Our target is a hydrolase from Enterococcus, possibly a single domain of the enzyme. The site combines a helical surface with the edge of a beta strand.

Here is the target: MSNLRDYNQEAPIHHLIARHWDALKIEAVCRSLLAAVPKQQLENFLVADSLQREKVQAYFAAFKDQPLEYLHAQFHLFYQVAAPDDYNDLRGQLQLTFQADETAYTVLLGMARLGDQAKVEWRIFDI

And here is the starting minibinder, 69 residues long: LSRRRIDRVLRRGFREILRLYRRNRNAPMNVEISIDFDTGDITVRIVIIERDDDGRIIRIIIMEIGPDD

Predicted structure:
Amino acid sequence: MSNLRDYNQEAPIHHLIARHWDALKIEAVCRSLLAAVPKQQLENFLVADSLQREKVQAYFAAFKDQPLEYLHAQFHLFYQVAAPDDYNDLRGQLQLTFQADETAYTVLLGMARLGDQAKVEWRIFDI
Amino acid sequence: LSRRRIDRVLRRGFREILRLYRRNRNAPMNVEISIDFDTGDITVRIVIIERDDDGRIIRIIIMEIGPDD
Repeated sequence: MSNLRDYNQEAPIHHLIARHWDALKIEAVCRSLLAAVPKQQLENFLVADSLQREKVQAYFAAFKDQPLEYLHAQFHLFYQVAAPDDYNDLRGQLQLTFQADETAYTVLLGMARLGDQAKVEWRIFDI
Repeated sequence: LSRRRIDRVLRRGFREILRLYRRNRNAPMNVEISIDFDTGDITVRIVIIERDDDGRIIRIIIMEIGPDD
């Protein structure tokens, strides 16, 4: 893995571009999450040892057996260019808006990027 | 919006990030990337904030691409 001292415009740009392509996968994650909520099948959307696991489950428990419709998502990545070695610990803030019956809801979720470059997953680590 | 156009914006944005980082080695530099997922459309916004050693903002660069850009 290259660090920033070896950083040139040609070679290390691939790692940064891949990071942002991974963020485009968030929309599919949102749609899959909203489809899983009515059945309370949240296990695959959570970071395994998250201290917030029960809080996420409690929030979505209100929508058990309730079909949800995706309305809108906004995903924010924020990082500082000063530490080249920790590209695999990327986190973002997801603002997800969905509809249950006639009411729209917005939830703010902390999303963590897991896995290697070939099998990137976004999972909830915070609510 | 085509993935090729989004890829061009991301590549250009990252080249600018690298250029600023090299030129300004002792200053922290923050990057925010916002992706807005409207129904059927994707908008990408890249904000690069260059700061001095005291945390004061020196320069802000904004790059945006939307569905029709």

The binder's first helix lies against the target's helical surface, from I13 to L24, while its first strand and the following loop form backbone hydrogen bonds along target A73 to V81. Every structure here, and every gain, loss or tie, is a computational estimate rather than a measurement. All changes are in the binder, each made on the best design so far.

## Mutant 1

We begin with L to V at position 10, which leaves predicted binding about the same. Leucine only grazes target H20, whereas valine packs against L16, I17 and H20. Binder F14 and Y21 lose contacts, perhaps offsetting that gain. We keep leucine.

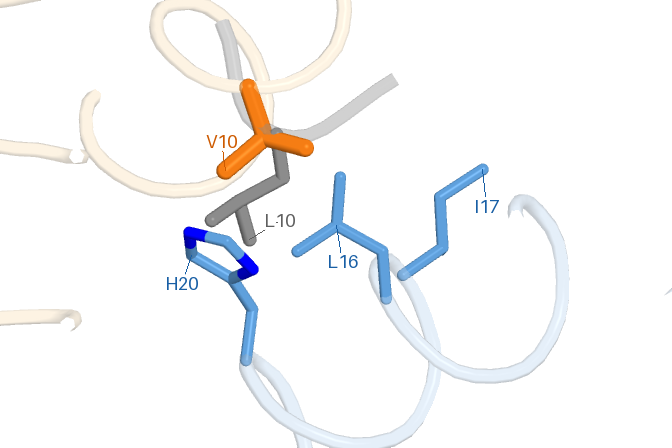
L to V at position 10, with the old side chain gray, the new one orange, and target L16, I17 and H20 blue. Each close-up shows one of several predicted models, with close polar atoms joined by dashes; the text follows the consensus of the predictions, so the two can differ.

## Mutant 2

D to L at position 36 is predicted to bind worse. This strand aspartate hydrogen-bonds to target H72, which a leucine side chain cannot do. That may matter, though the mutant has no reliable placement to inspect. Aspartate stays.

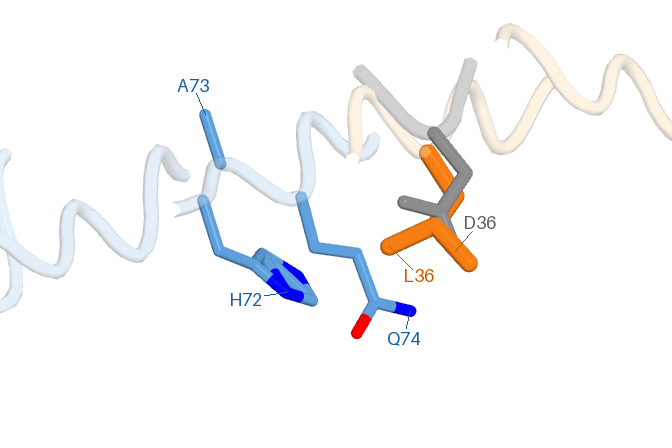
D to L at position 36, beside target H72, A73 and Q74.

## Mutant 3

P to L at position 28 is predicted to boost binding. At the start of the binder's first strand, proline hardly reaches target Q80, while leucine rests against Q80 and A82. Its longer reach and more strand-friendly backbone may both help. We carry it forward.

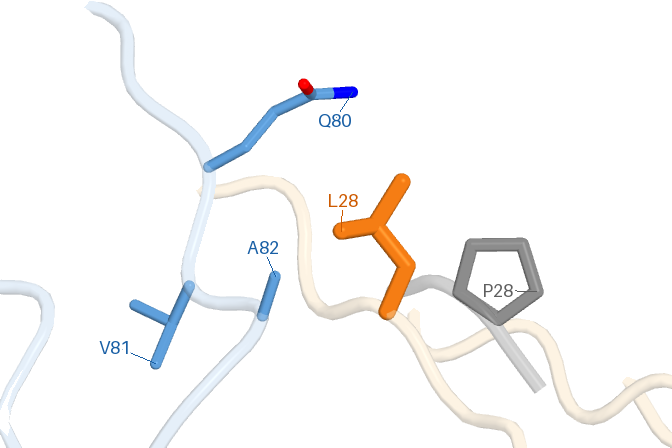
P to L at position 28, with target Q80, V81 and A82.

## Mutant 4

I to R at position 6, with R to P at position 25, greatly underperforms in silico. Isoleucine's packing against target W21 gives way to a glancing contact with L24. Position 25 has no lasting target contact either way, but proline might strain its loop. We take neither change.

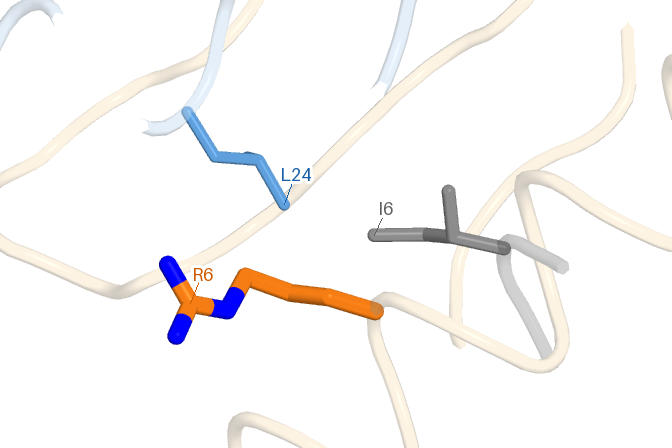
I to R at position 6 near target L24, with the old binder overlaid on the new pose.

## Mutant 5

Y to F at position 21 and M to F at position 29 are predicted to diminish binding sharply. The tyrosine touches target L4, A83 and P84, and the methionine lies against V81. The mutant cannot be placed confidently, so either the lost hydroxyl or the added ring could be responsible. Both changes are dropped.

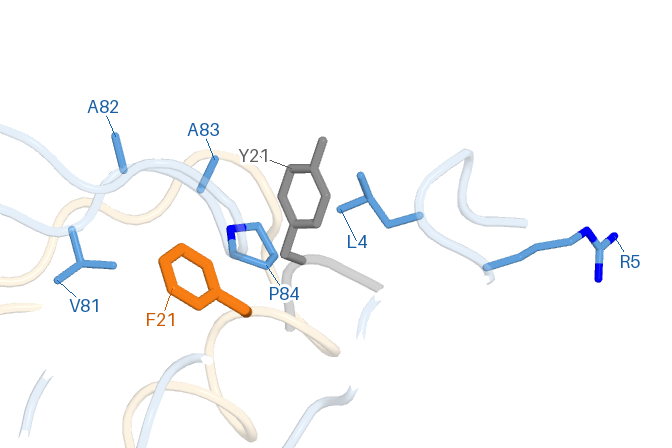
Y to F at position 21, with target residues including L4, A83 and P84.

## Mutant 6

With F to L at position 14 and V to L at position 31, the design is predicted to bind far worse. Binder F14 nestles among target I13, L16, I17, H20, Y79 and V81, and binder V31 pairs with target Y79. No dependable complex emerges. Both positions stay hydrophobic, suggesting that shape matters, and we keep the originals.

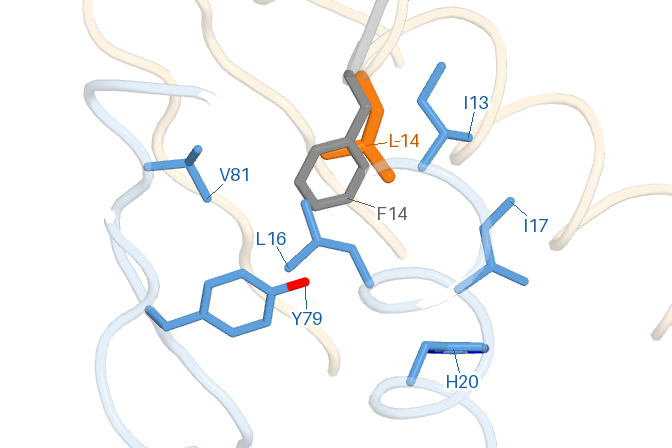
F to L at position 14, among target I13, L16, I17, H20, Y79 and V81.

## Mutant 7

I to V at position 17, together with D to N at position 38, underperforms in silico. Position 17 still brushes target V81, and position 38 still leans on H72. The contacts do not explain the loss, and the pair is set aside.

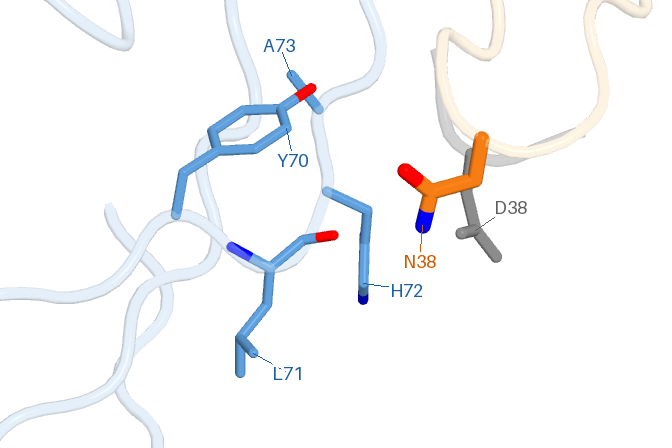
D to N at position 38, alongside target Y70 to A73.

## Mutant 8

R to H at position 3, with I to R at position 6, outperforms the best design so far in silico. Both positions let go of target W21, which binder L10 and R11 now contact, and binder R6 and L10 settle against target L24.

We keep both changes. The same arginine appears in mutant 4, so its accompanying change seems to decide the outcome.

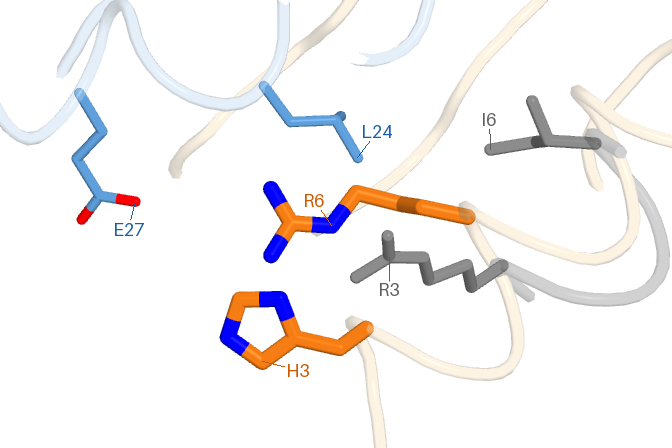
R to H at position 3 and I to R at position 6, with target L24 and E27 and the old binder overlaid on the new pose.

## Mutant 9

R to N at position 11 and F to D at position 37 are predicted to diminish binding greatly. The arginine lies against target W21, and the phenylalanine against L24, I26, E27 and A73. The mutant's placement is uncertain, but a carboxylate probably suits neither those hydrophobic residues nor acidic E27. Neither change stays.

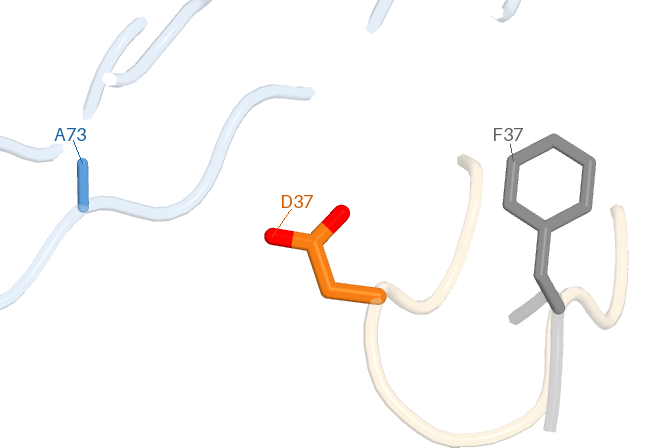
F to D at position 37 near target A73, with the old binder overlaid on the new pose.

## Mutant 10

M to P at position 29 is predicted to bind much worse. Methionine meets target V81 through both side-chain packing and a backbone hydrogen bond. Proline, short and lacking an amide hydrogen, plausibly disturbs both, and no convincing complex appears. We retain methionine.

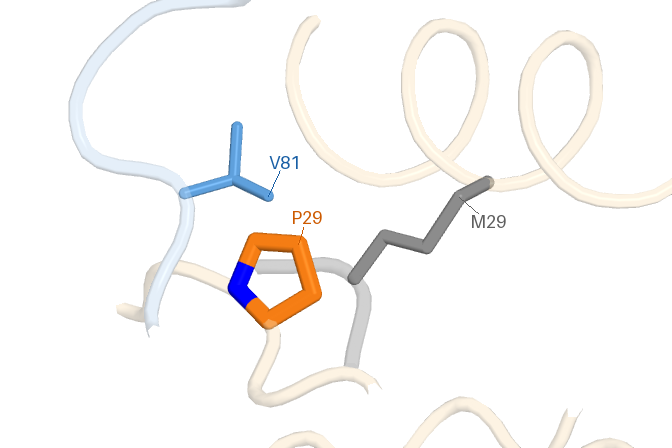
M to P at position 29, opposite target V81.

## Mutant 11

L to Y at position 28, plus E to W at position 32, underperforms badly in silico. The existing residues rest on target Q80 and F78, respectively. Large rings may crowd the paired strands, though without a trustworthy structure that is a guess. We discard both.

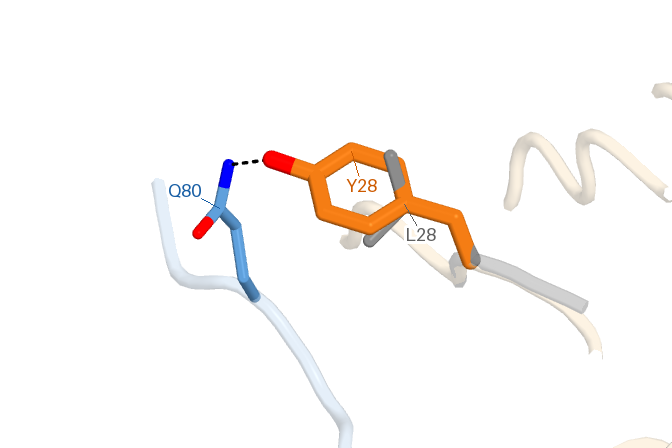
L to Y at position 28 near target Q80, with the old binder overlaid on the new pose.

## Mutant 12

The design with L to S at position 18 and F to N at position 37 is predicted to bind far worse. Leucine covers target H14 and I17, but serine only skims H14. Asparagine keeps the backbone bond to target A73 and contact with I26, yet loses L24 and E27. Reduced hydrophobic packing is a likely cause, and we keep neither.

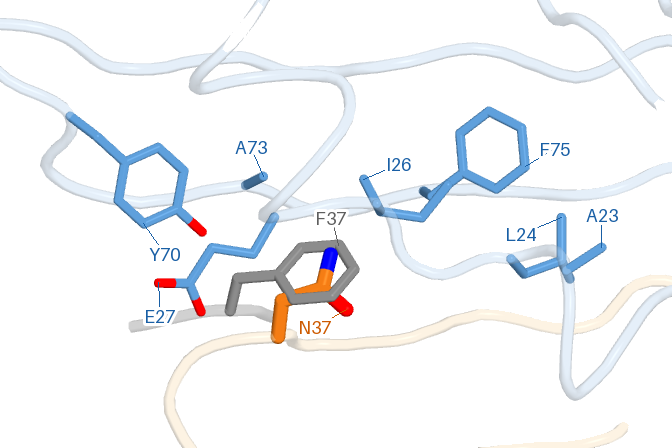
F to N at position 37, with target residues including L24, I26, E27 and A73.

## Mutant 13

E to I at position 32 and M to V at position 63 are predicted to boost binding. Isoleucine, like glutamate, touches target F78, but is hydrophobic and favors strands. Position 63 has no steady target contact, though valine might stabilize the binder's third strand, so either change could contribute.

Meanwhile, the binder's helix trades contacts with target W21 and L24 for contacts with I13 and L16. This becomes the best design so far.

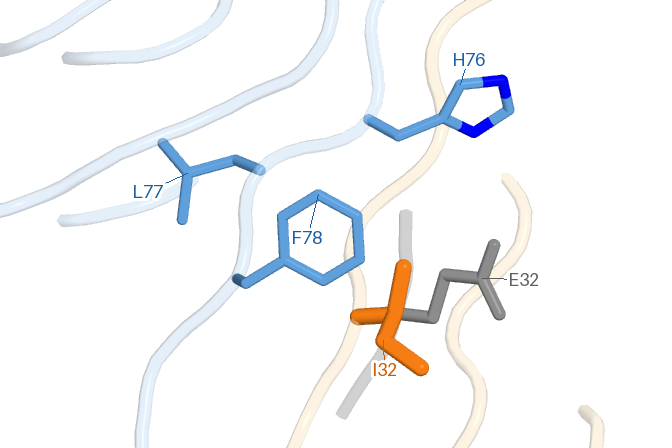
E to I at position 32, beside target H76, L77 and F78.

## Mutant 14

M to F at position 29, this time alone, underperforms by a wide margin in silico. The backbone bond and packing with target V81 both survive, so the local contacts offer no explanation. Methionine's flexibility may simply fit better, and it stays.

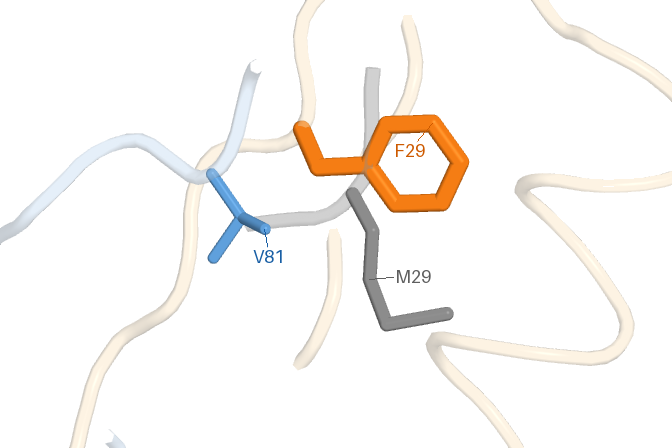
M to F at position 29, opposite target V81.

## Mutant 15

F to Y at position 14, with I to V at position 62, is predicted to bind about equally well. Either ring sits against target I13, and position 62 stays off the interface. The hydroxyl seems tolerated, but neither change is adopted.

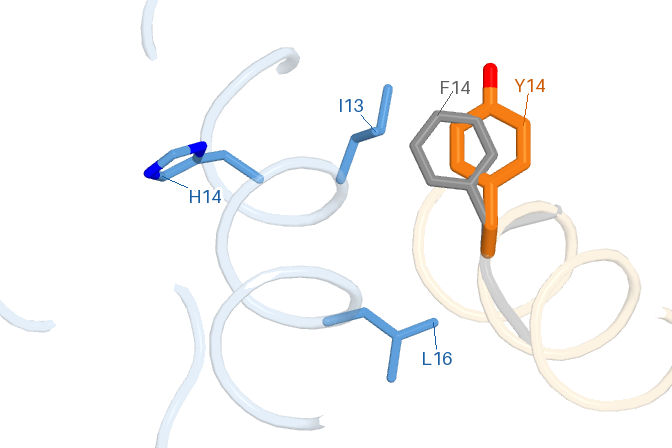
F to Y at position 14, near target I13, H14 and L16.

## Mutant 16

D to Y at position 38 and I to T at position 42 are predicted to diminish binding severely. The aspartate contacts target H72, and the isoleucine reaches from the binder's second strand to target H20. With no reliable mutant complex, we cannot separate extra loop bulk from lost hydrophobic surface. Both changes are dropped.

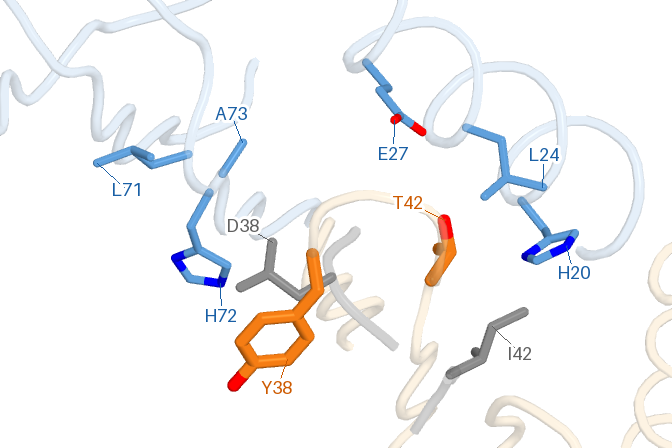
D to Y at position 38 and I to T at position 42, with target residues including H20 and H72.

## Mutant 17

R to M at position 22, paired with I to V at position 33, strongly underperforms in silico. Methionine gains a contact with target Y7. Valine preserves the backbone bond to target L77, but packs against H20 and L77 instead of L16, R19 and Y79. It may fill the space between the target's helix and strand less well. We take neither.

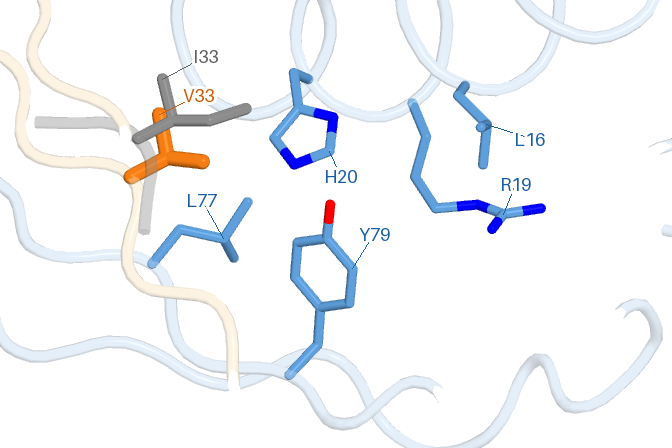
I to V at position 33, among target L16, R19, H20, L77 and Y79.

## Mutant 18

I to F at position 17 and I to D at position 35 give a design predicted to bind far worse. The binder shifts, and position 17 exchanges target L16 for Y7, H14 and V81. Aspartate keeps the backbone bond to target F75, but leaves A23 and L24 to hydrogen-bond with W21. A charge probably fits that nonpolar patch poorly, although the new ring may also drive the shift. Neither is kept.

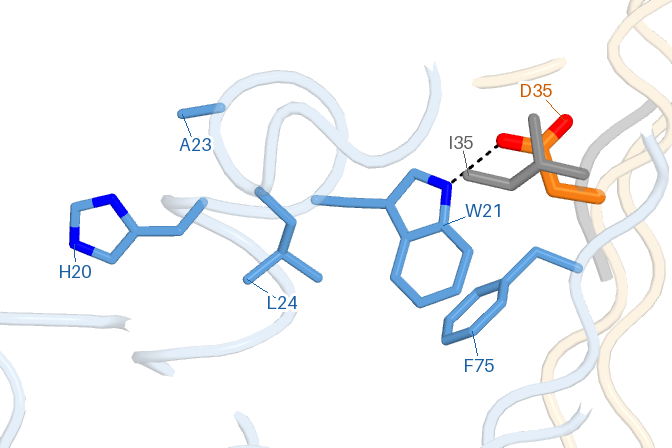
I to D at position 35, with target H20, W21, A23, L24 and F75.

## The resulting design

The overall best is mutant 13: LSHRRRDRVLRRGFREILRLYRRNRNALMNVIISIDFDTGDITVRIVIIERDDDGRIIRIIIVEIGPDD

It carries H3, R6, L28, I32 and V63, and is predicted to bind far better than the start, with a confidently modelled interface.

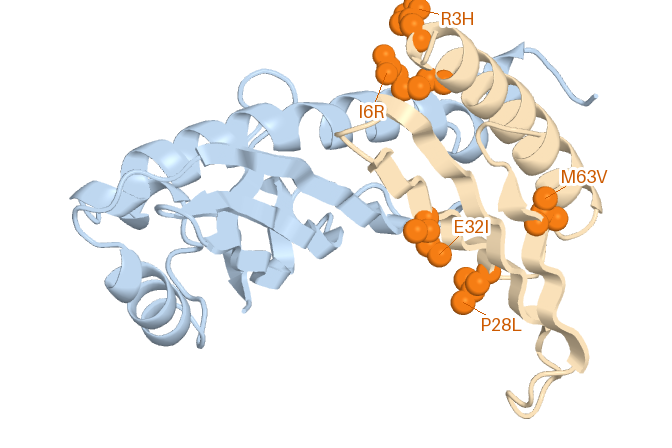
The final complex, with the target pale blue, the binder pale orange, and side chains that differ from the start as orange spheres.

So what does this target want? The predictions favor a binder whose positions 29, 31, 33, 35 and 37 form backbone bonds with target V81, Y79, L77, F75 and A73. Their preferred side chains are hydrophobic: methionine at 29 and, judging from paired changes, valine at 31, isoleucine at 33 and 35, and phenylalanine at 37. On the strand's other face, they favor leucine at 28 against target Q80, probably isoleucine at 32 against F78, and aspartate over leucine at 36.

Binder L10, I17, I42, V44 and an aromatic ring at 14 cover target I13, L16 and H20. The predictions argue against proline or phenylalanine at 29 and, more tentatively, against large rings at 28 and 32 or polar replacements at 18, 35, 37 and 42.